The target was a RimJ/RimL family protein N-acetyltransferase from Eubacteriales.

Target sequence: MITTIKGQKSTLTQMVEEDLKMMHTWACDPLITQYYHKCLSEEVKSLKKIICSHDKNIKAYTINTEDHVTIGKLTIEIADDNTANIDMLIGQKIYIGKGYGKDALRVAVKHCFEDLNLDSVKMVIKQGNVRAEYCCWACGMREDKYYIPEEENSDTFRMIIYKKDYTGY

Starting nanobody, numbered sequentially: EVQLVESGGGLVQPGGSLRLSCAASGGTFSNYYMGWFRQAPGKEREFVAAIKLSDGSTAYADSVKGRFTISADNSKNTAYLQMNSLKPEDTAVYYCAKDNDENRLDWGQGTLVTVSS

A model of the two together, with the target as the first chain:
Amino acid sequence: MITTIKGQKSTLTQMVEEDLKMMHTWACDPLITQYYHKCLSEEVKSLKKIICSHDKNIKAYTINTEDHVTIGKLTIEIADDNTANIDMLIGQKIYIGKGYGKDALRVAVKHCFEDLNLDSVKMVIKQGNVRAEYCCWACGMREDKYYIPEEENSDTFRMIIYKKDYTGY
Amino acid sequence: EVQLVESGGGLVQPGGSLRLSCAASGGTFSNYYMGWFRQAPGKEREFVAAIKLSDGSTAYADSVKGRFTISADNSKNTAYLQMNSLKPEDTAVYYCAKDNDENRLDWGQGTLVTVSS
Repeated sequence: MITTIKGQKSTLTQMVEEDLKMMHTWACDPLITQYYHKCLSEEVKSLKKIICSHDKNIKAYTINTEDHVTIGKLTIEIADDNTANIDMLIGQKIYIGKGYGKDALRVAVKHCFEDLNLDSVKMVIKQGNVRAEYCCWACGMREDKYYIPEEENSDTFRMIIYKKDYTGY
Repeated sequence: EVQLVESGGGLVQPGGSLRLSCAASGGTFSNYYMGWFRQAPGKEREFVAAIKLSDGSTAYADSVKGRFTISADNSKNTAYLQMNSLKPEDTAVYYCAKDNDENRLDWGQGTLVTVSS
């Protein structure tokens, strides 16, 4: 079963093991990874285990164009406190800055609140990632003033939206 | 309690200009984001522009880039949206938004902008 969630210009498609080869390619390109707050190559290893184990707490998607080109990835990690943690990356340089990330995030946030009935959605962003910050702001997210990074001197901040502030898209 | 008061909306011809203001008063402030959203009849609310008050960085929706400019006067807790080269598709109710100390948004009442000949 392949789950898809359609947006205005992008589609989130349930990630399968075959998709990981492309993500490994993205992990080798510093122009793709320079503003990503995680180590993408280690994340790819973790996603293989998640896909094979059918972990219900982590939902992994590819981001696809209307022409079925795979251009990125988006993951939703659901915590015990009914919070979603979203990570997102556009892995194809020619699609960066073209509104696909904003649409993908909007669709994911909508899914979290309307289909998964979660209480809040969070996203950790590397300092200087202006495109990701804009995408979050456009979705009604704002800086989480209570964010404490797991590592001291982290160059990250966190964006948040609560369900009661979600007005629909 | 924070109050946001928008002003500057109105009727303008295509190609014209308007300047919206949003003054924030009351409550306790943290210096994060102010921005503008708009909602045309029958459409979903959409992002227009935002400014990060701590460093002045800005972001714009693609549909308004190059035509709209957001700015802020931190001493007056006021954000401005200069709207140039207005088009009929810019017709909407424009809402000011500001984040607050509870990680929530405060919204203004909205001001109507109509672009029509």

Every structure and outcome here reflects a computed view of the interface, not a laboratory measurement.

The first candidate, A59L/D101Y, was predicted to bind the target worse than the starting nanobody. It enlarged a small CDR2 side chain and replaced a CDR3 acid with an aromatic ring. Neither design could be placed reliably on the target, so no contacts explained the difference, and both mutations were dropped.

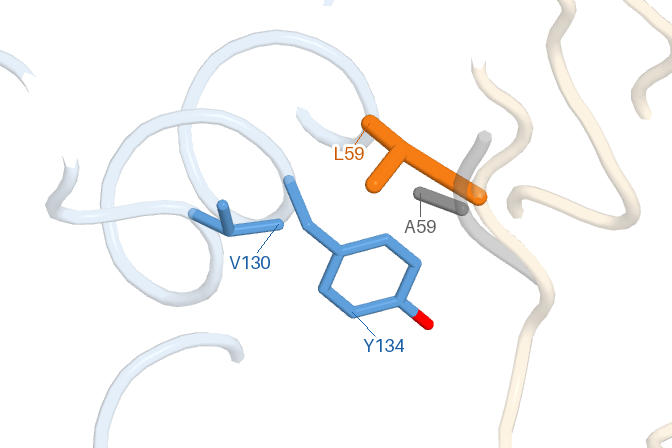
A59L is shown near target V130 and Y134, with the old side chain gray, the new one orange and target residues blue. In every panel, a dashed line is a polar contact in that particular model; the text goes by what most predictions agree on, which may be fewer bonds.

For Y32D/L105R, the computed verdict was a large gain over the start. A well-defined complex appeared. In CDR1, D32 formed a salt bridge with target K145, though it also lay near the like charge of E143. In CDR3, R105 hydrogen-bonded to the backbone of target W137 and M141 and rested against W137 and G140, a role suited to arginine's long chain and donor-rich tip. Either mutation could have driven the gain, and both were kept.

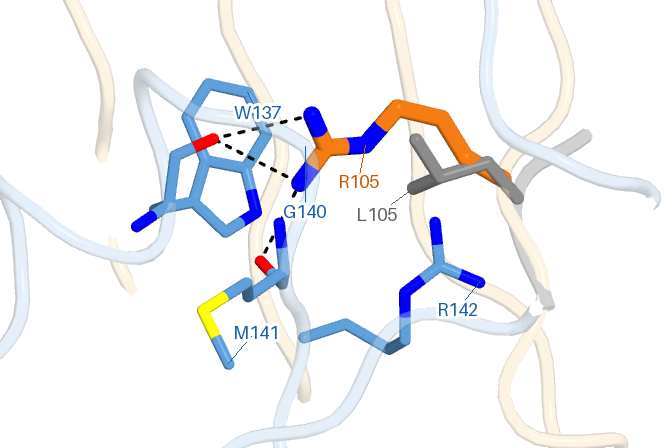
L105R is shown with target W137, G140, M141 and R142.

Checked in silico, N103D/R105A looked like a large step down from the best design so far. The binder's N103, in CDR3, had hydrogen-bonded to target R142, D144 and K145 and lain against Y146 and Y162. Aspartate may have been repelled by target D144, while alanine could not supply arginine's hydrogen bonds. The candidate had no dependable binding mode and was discarded.

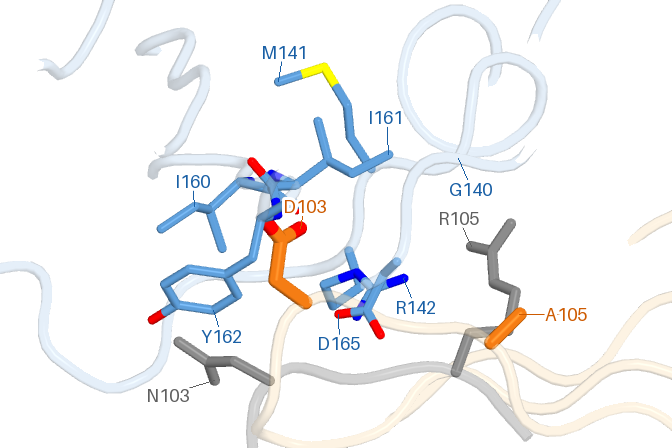
N103D/R105A is overlaid on the earlier pose, near target M141, R142, Y162 and D165.

The Y33V/R104W candidate was predicted to bind far worse and was set aside. In CDR1, Y33 had hydrogen-bonded to target E133 and packed against it, Y134, W137 and M159, a surface valine was probably too small to cover. Replacing the binder's R104 removed a positive charge near target K164, but any relief was insufficient, and the predicted placement became unreliable.

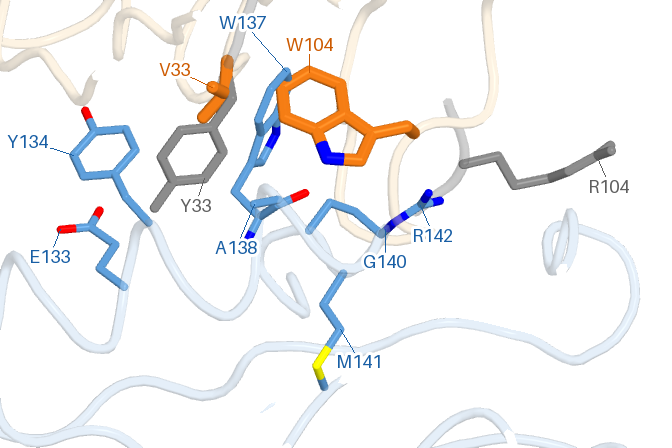
Y33V/R104W is superimposed on the earlier pose, with target E133, Y134, W137 and R142.

N103R/R105M was assessed as a large predicted loss, and neither mutation was retained. No convincing complex emerged. Methionine kept much of arginine's length but could not donate hydrogen bonds to the target backbone, while a long, charged residue at binder position 103 may not have fitted where asparagine had.

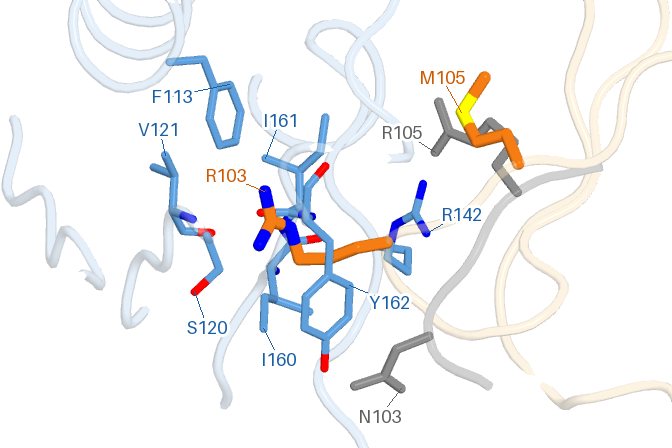
N103R/R105M is laid onto the earlier pose, near target F113, R142, I160 and Y162.

In the modelling, N103L/R105G looked like a severe downgrade and was rejected. Leucine resembled asparagine in size but lacked its polar amide, and glycine removed the arginine side chain altogether. Giving up side-chain hydrogen bonds at both CDR3 positions plausibly explained why the nanobody no longer had a clear position on the target.

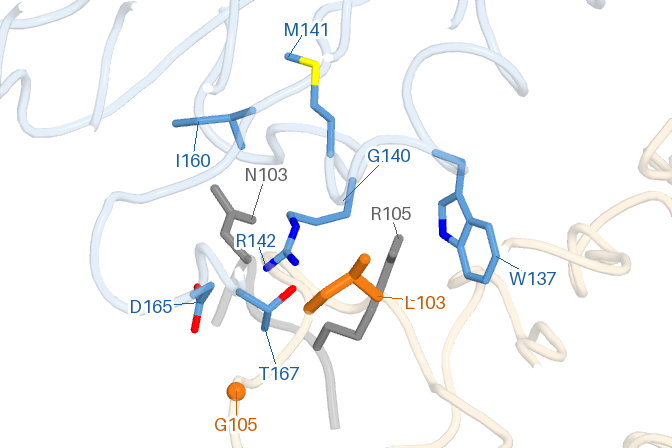
N103L/R105G is overlaid on the earlier pose, beside target W137, G140, M141 and R142.

The I51L/S57T candidate was predicted to bind better. In CDR2, threonine preserved both the backbone and side-chain hydrogen bonds that serine had made to target Y134, and it added packing against V130, presumably through its extra methyl group. The binder's residue 51 only grazed target Y134 before and after. The contacts therefore pointed to threonine, although it was not tested alone. Both mutations joined Y32D/L105R.

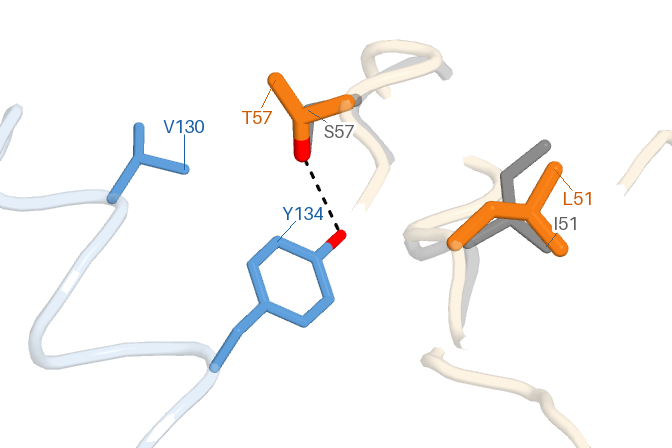
I51L/S57T is shown with target V130 and Y134.

For S54K/N103T, the computed verdict was a gain, and both mutations were carried forward. The binder's N103 had been engaging target D144, K145 and Y146. T103 instead packed against target Y162 and hydrogen-bonded to K164 and D165, while its backbone and that of binder E102 bonded to target R142. In CDR2, K54 merely brushed target E143, where serine had made no lasting contact.

The binder also gave up two salt bridges, from D101 to target K145 and from R104 to target D165, along with R104's proximity to the like charge of target K164. This suggested that CDR3 had settled into a different arrangement whose benefits outweighed the lost ion pairs.

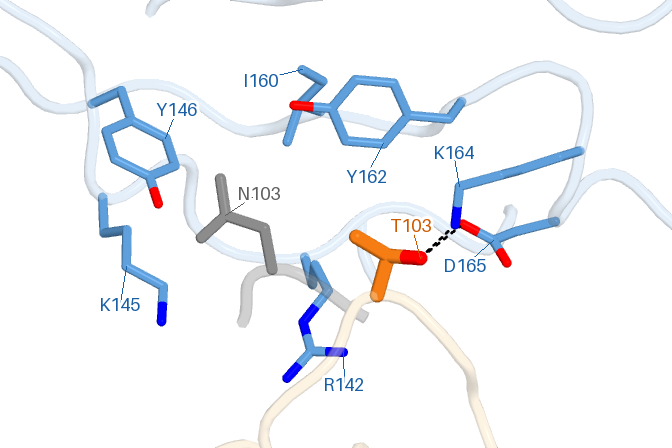
N103T is shown among target R142, K145, Y146, Y162, K164 and D165.

Examined computationally, Y33F/T103G looked much weaker than the best design so far and was dropped. F33 still lay against target E133, Y134 and W137, but it lost tyrosine's hydrogen bond to E133 and its packing with R142 and M159. G103 made only glancing contact with target R142 and D165. The salt bridge from binder K52 to target E143 also vanished, as did the backbone bond from binder E102 to target R142. The damage thus seemed to spread beyond the mutated positions.

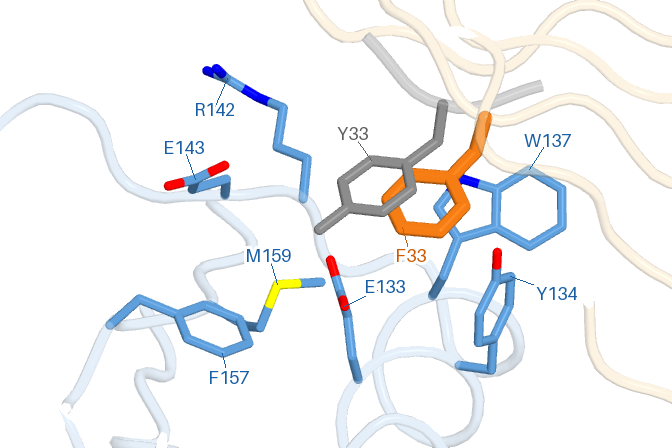
Y33F is shown with target E133, Y134, W137, R142 and M159.

The T57S/R105P candidate was expected to bind far worse and was not kept. It could not be placed with confidence. Serine at binder position 57 had supported a defined complex earlier, which made proline the likelier cause. Proline could not reproduce arginine's bonds to target W137 and M141, and its ring may have distorted CDR3.

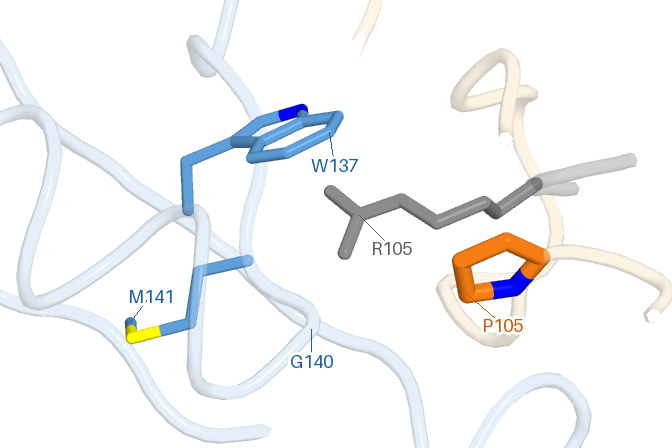
R105P is superimposed on the earlier pose, beside target W137, G140 and M141.

D32I/R104Y was judged a large predicted loss and was discarded. In the best design so far, D32 formed a salt bridge with target R142, to which the backbone of binder R104 also bonded. Isoleucine could not pair with that charge. Tyrosine could in principle have kept the backbone bond, but without a trustworthy complex its effect remained unclear.

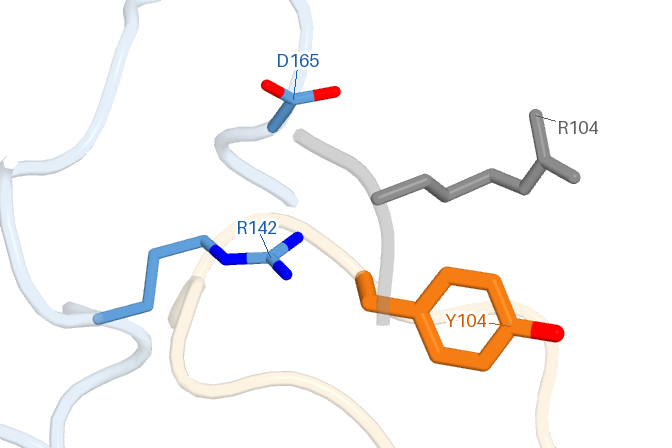
R104Y is laid onto the earlier pose, near target R142 and D165.

Checked in silico, M34Y/T103W looked like a steep decline and was rejected. The binding mode became uncertain. Tryptophan was probably too bulky for threonine's place beside target Y162, K164 and D165. The binder's M34, in CDR1, had scarcely reached target W137, so any harm from tyrosine there may have arisen within the nanobody itself.

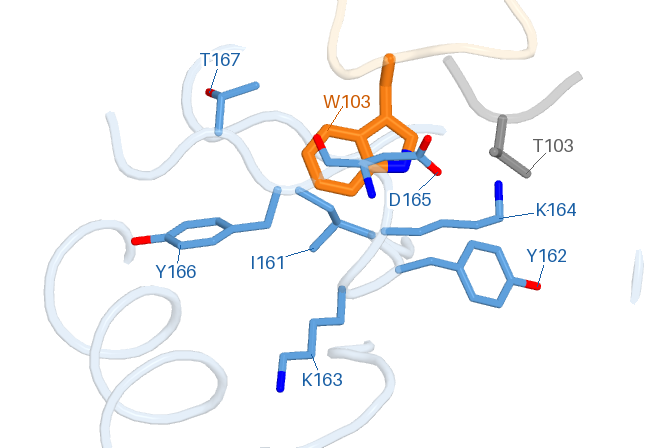
T103W is overlaid on the earlier pose, along target residues I161 to T167.

The A50I/D99V candidate was predicted to bind far worse and was set aside. In CDR2, A50 had nestled against target Y134 and W137, while D99 in CDR3 had hydrogen-bonded to target W137 and contacted R142. Isoleucine may have crowded the rings, and valine had no side-chain acceptor. Despite the added hydrophobicity beside an aromatic patch, no reliable complex formed.

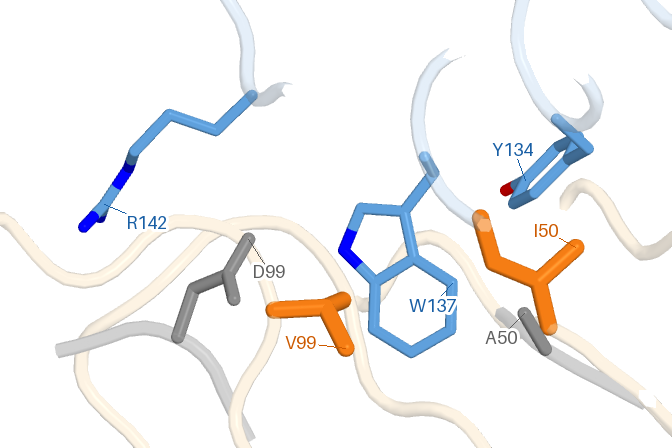
A50I/D99V is superimposed on the earlier pose, with target Y134, W137 and R142.

For A50P/R105Y, the computed verdict was a large loss, and neither mutation was retained. The nanobody's placement was again doubtful. Proline may have strained the backbone facing target Y134 and W137. Tyrosine offered a surface for packing but was unlikely to match arginine's bonds to the backbone of both target W137 and M141.

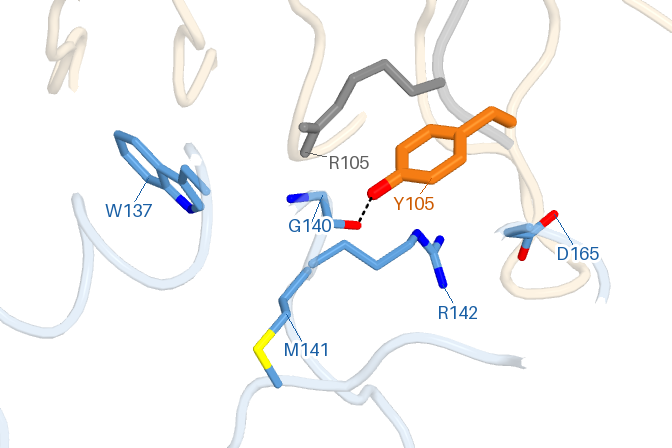
R105Y is shown near target W137, G140, M141, R142 and D165.

In the modelling, D32N/T103P looked like a major downgrade and was dropped. Asparagine kept aspartate's shape without the charge that paired with target R142. Proline lacked the hydroxyl that had reached target K164 and D165, and it restricted the loop's backbone. Either change could have explained the absence of a well-defined complex.

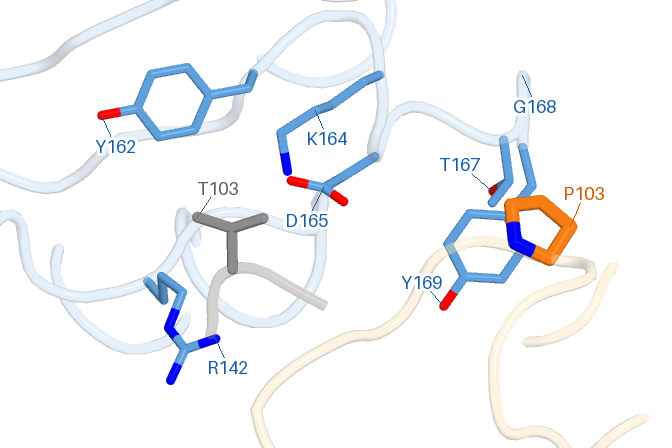
T103P is laid onto the earlier pose, near target R142, Y162, K164 and D165.

The best design overall carried Y32D/I51L/S54K/S57T/N103T/L105R and was predicted to bind far better than the start, through a confidently modelled interface.

Final sequence: EVQLVESGGGLVQPGGSLRLSCAASGGTFSNDYMGWFRQAPGKEREFVAALKLKDGTTAYADSVKGRFTISADNSKNTAYLQMNSLKPEDTAVYYCAKDNDETRRDWGQGTLVTVSS

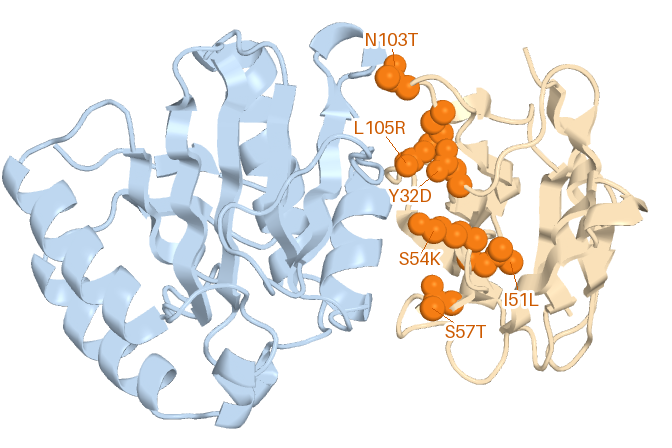
The final complex is shown with the target pale blue, the binder pale orange and side chains that differ from the start as orange spheres.

The predictions favored a binder that enclosed target Y134 and W137 with closely fitted side chains. On the binder, these were a tyrosine at 33 whose hydroxyl reached target E133, small residues at 50 and 59, a threonine at 57 and a hydrogen-bonding aspartate at 99. Framework F37 and F47 covered target W137 and A138, and binder K52 paired with target E133 and E143, although these three positions were never varied.

Around target R142, the predictions favored polar partners: an acid at binder position 32 and a CDR3 backbone shaped to hydrogen-bond with that arginine. Within the loop, they preferred a compact polar residue at 103, with threonine in the best design, and an arginine at 105 to reach the target backbone.

They disfavored replacing binder R105, neutralizing D32 or D99, removing the ring or hydroxyl of Y33, enlarging A50, and putting bulky residues, aspartate, glycine or proline at 103. Because every mutation was tested with a partner, these preferences for single positions remained inferences.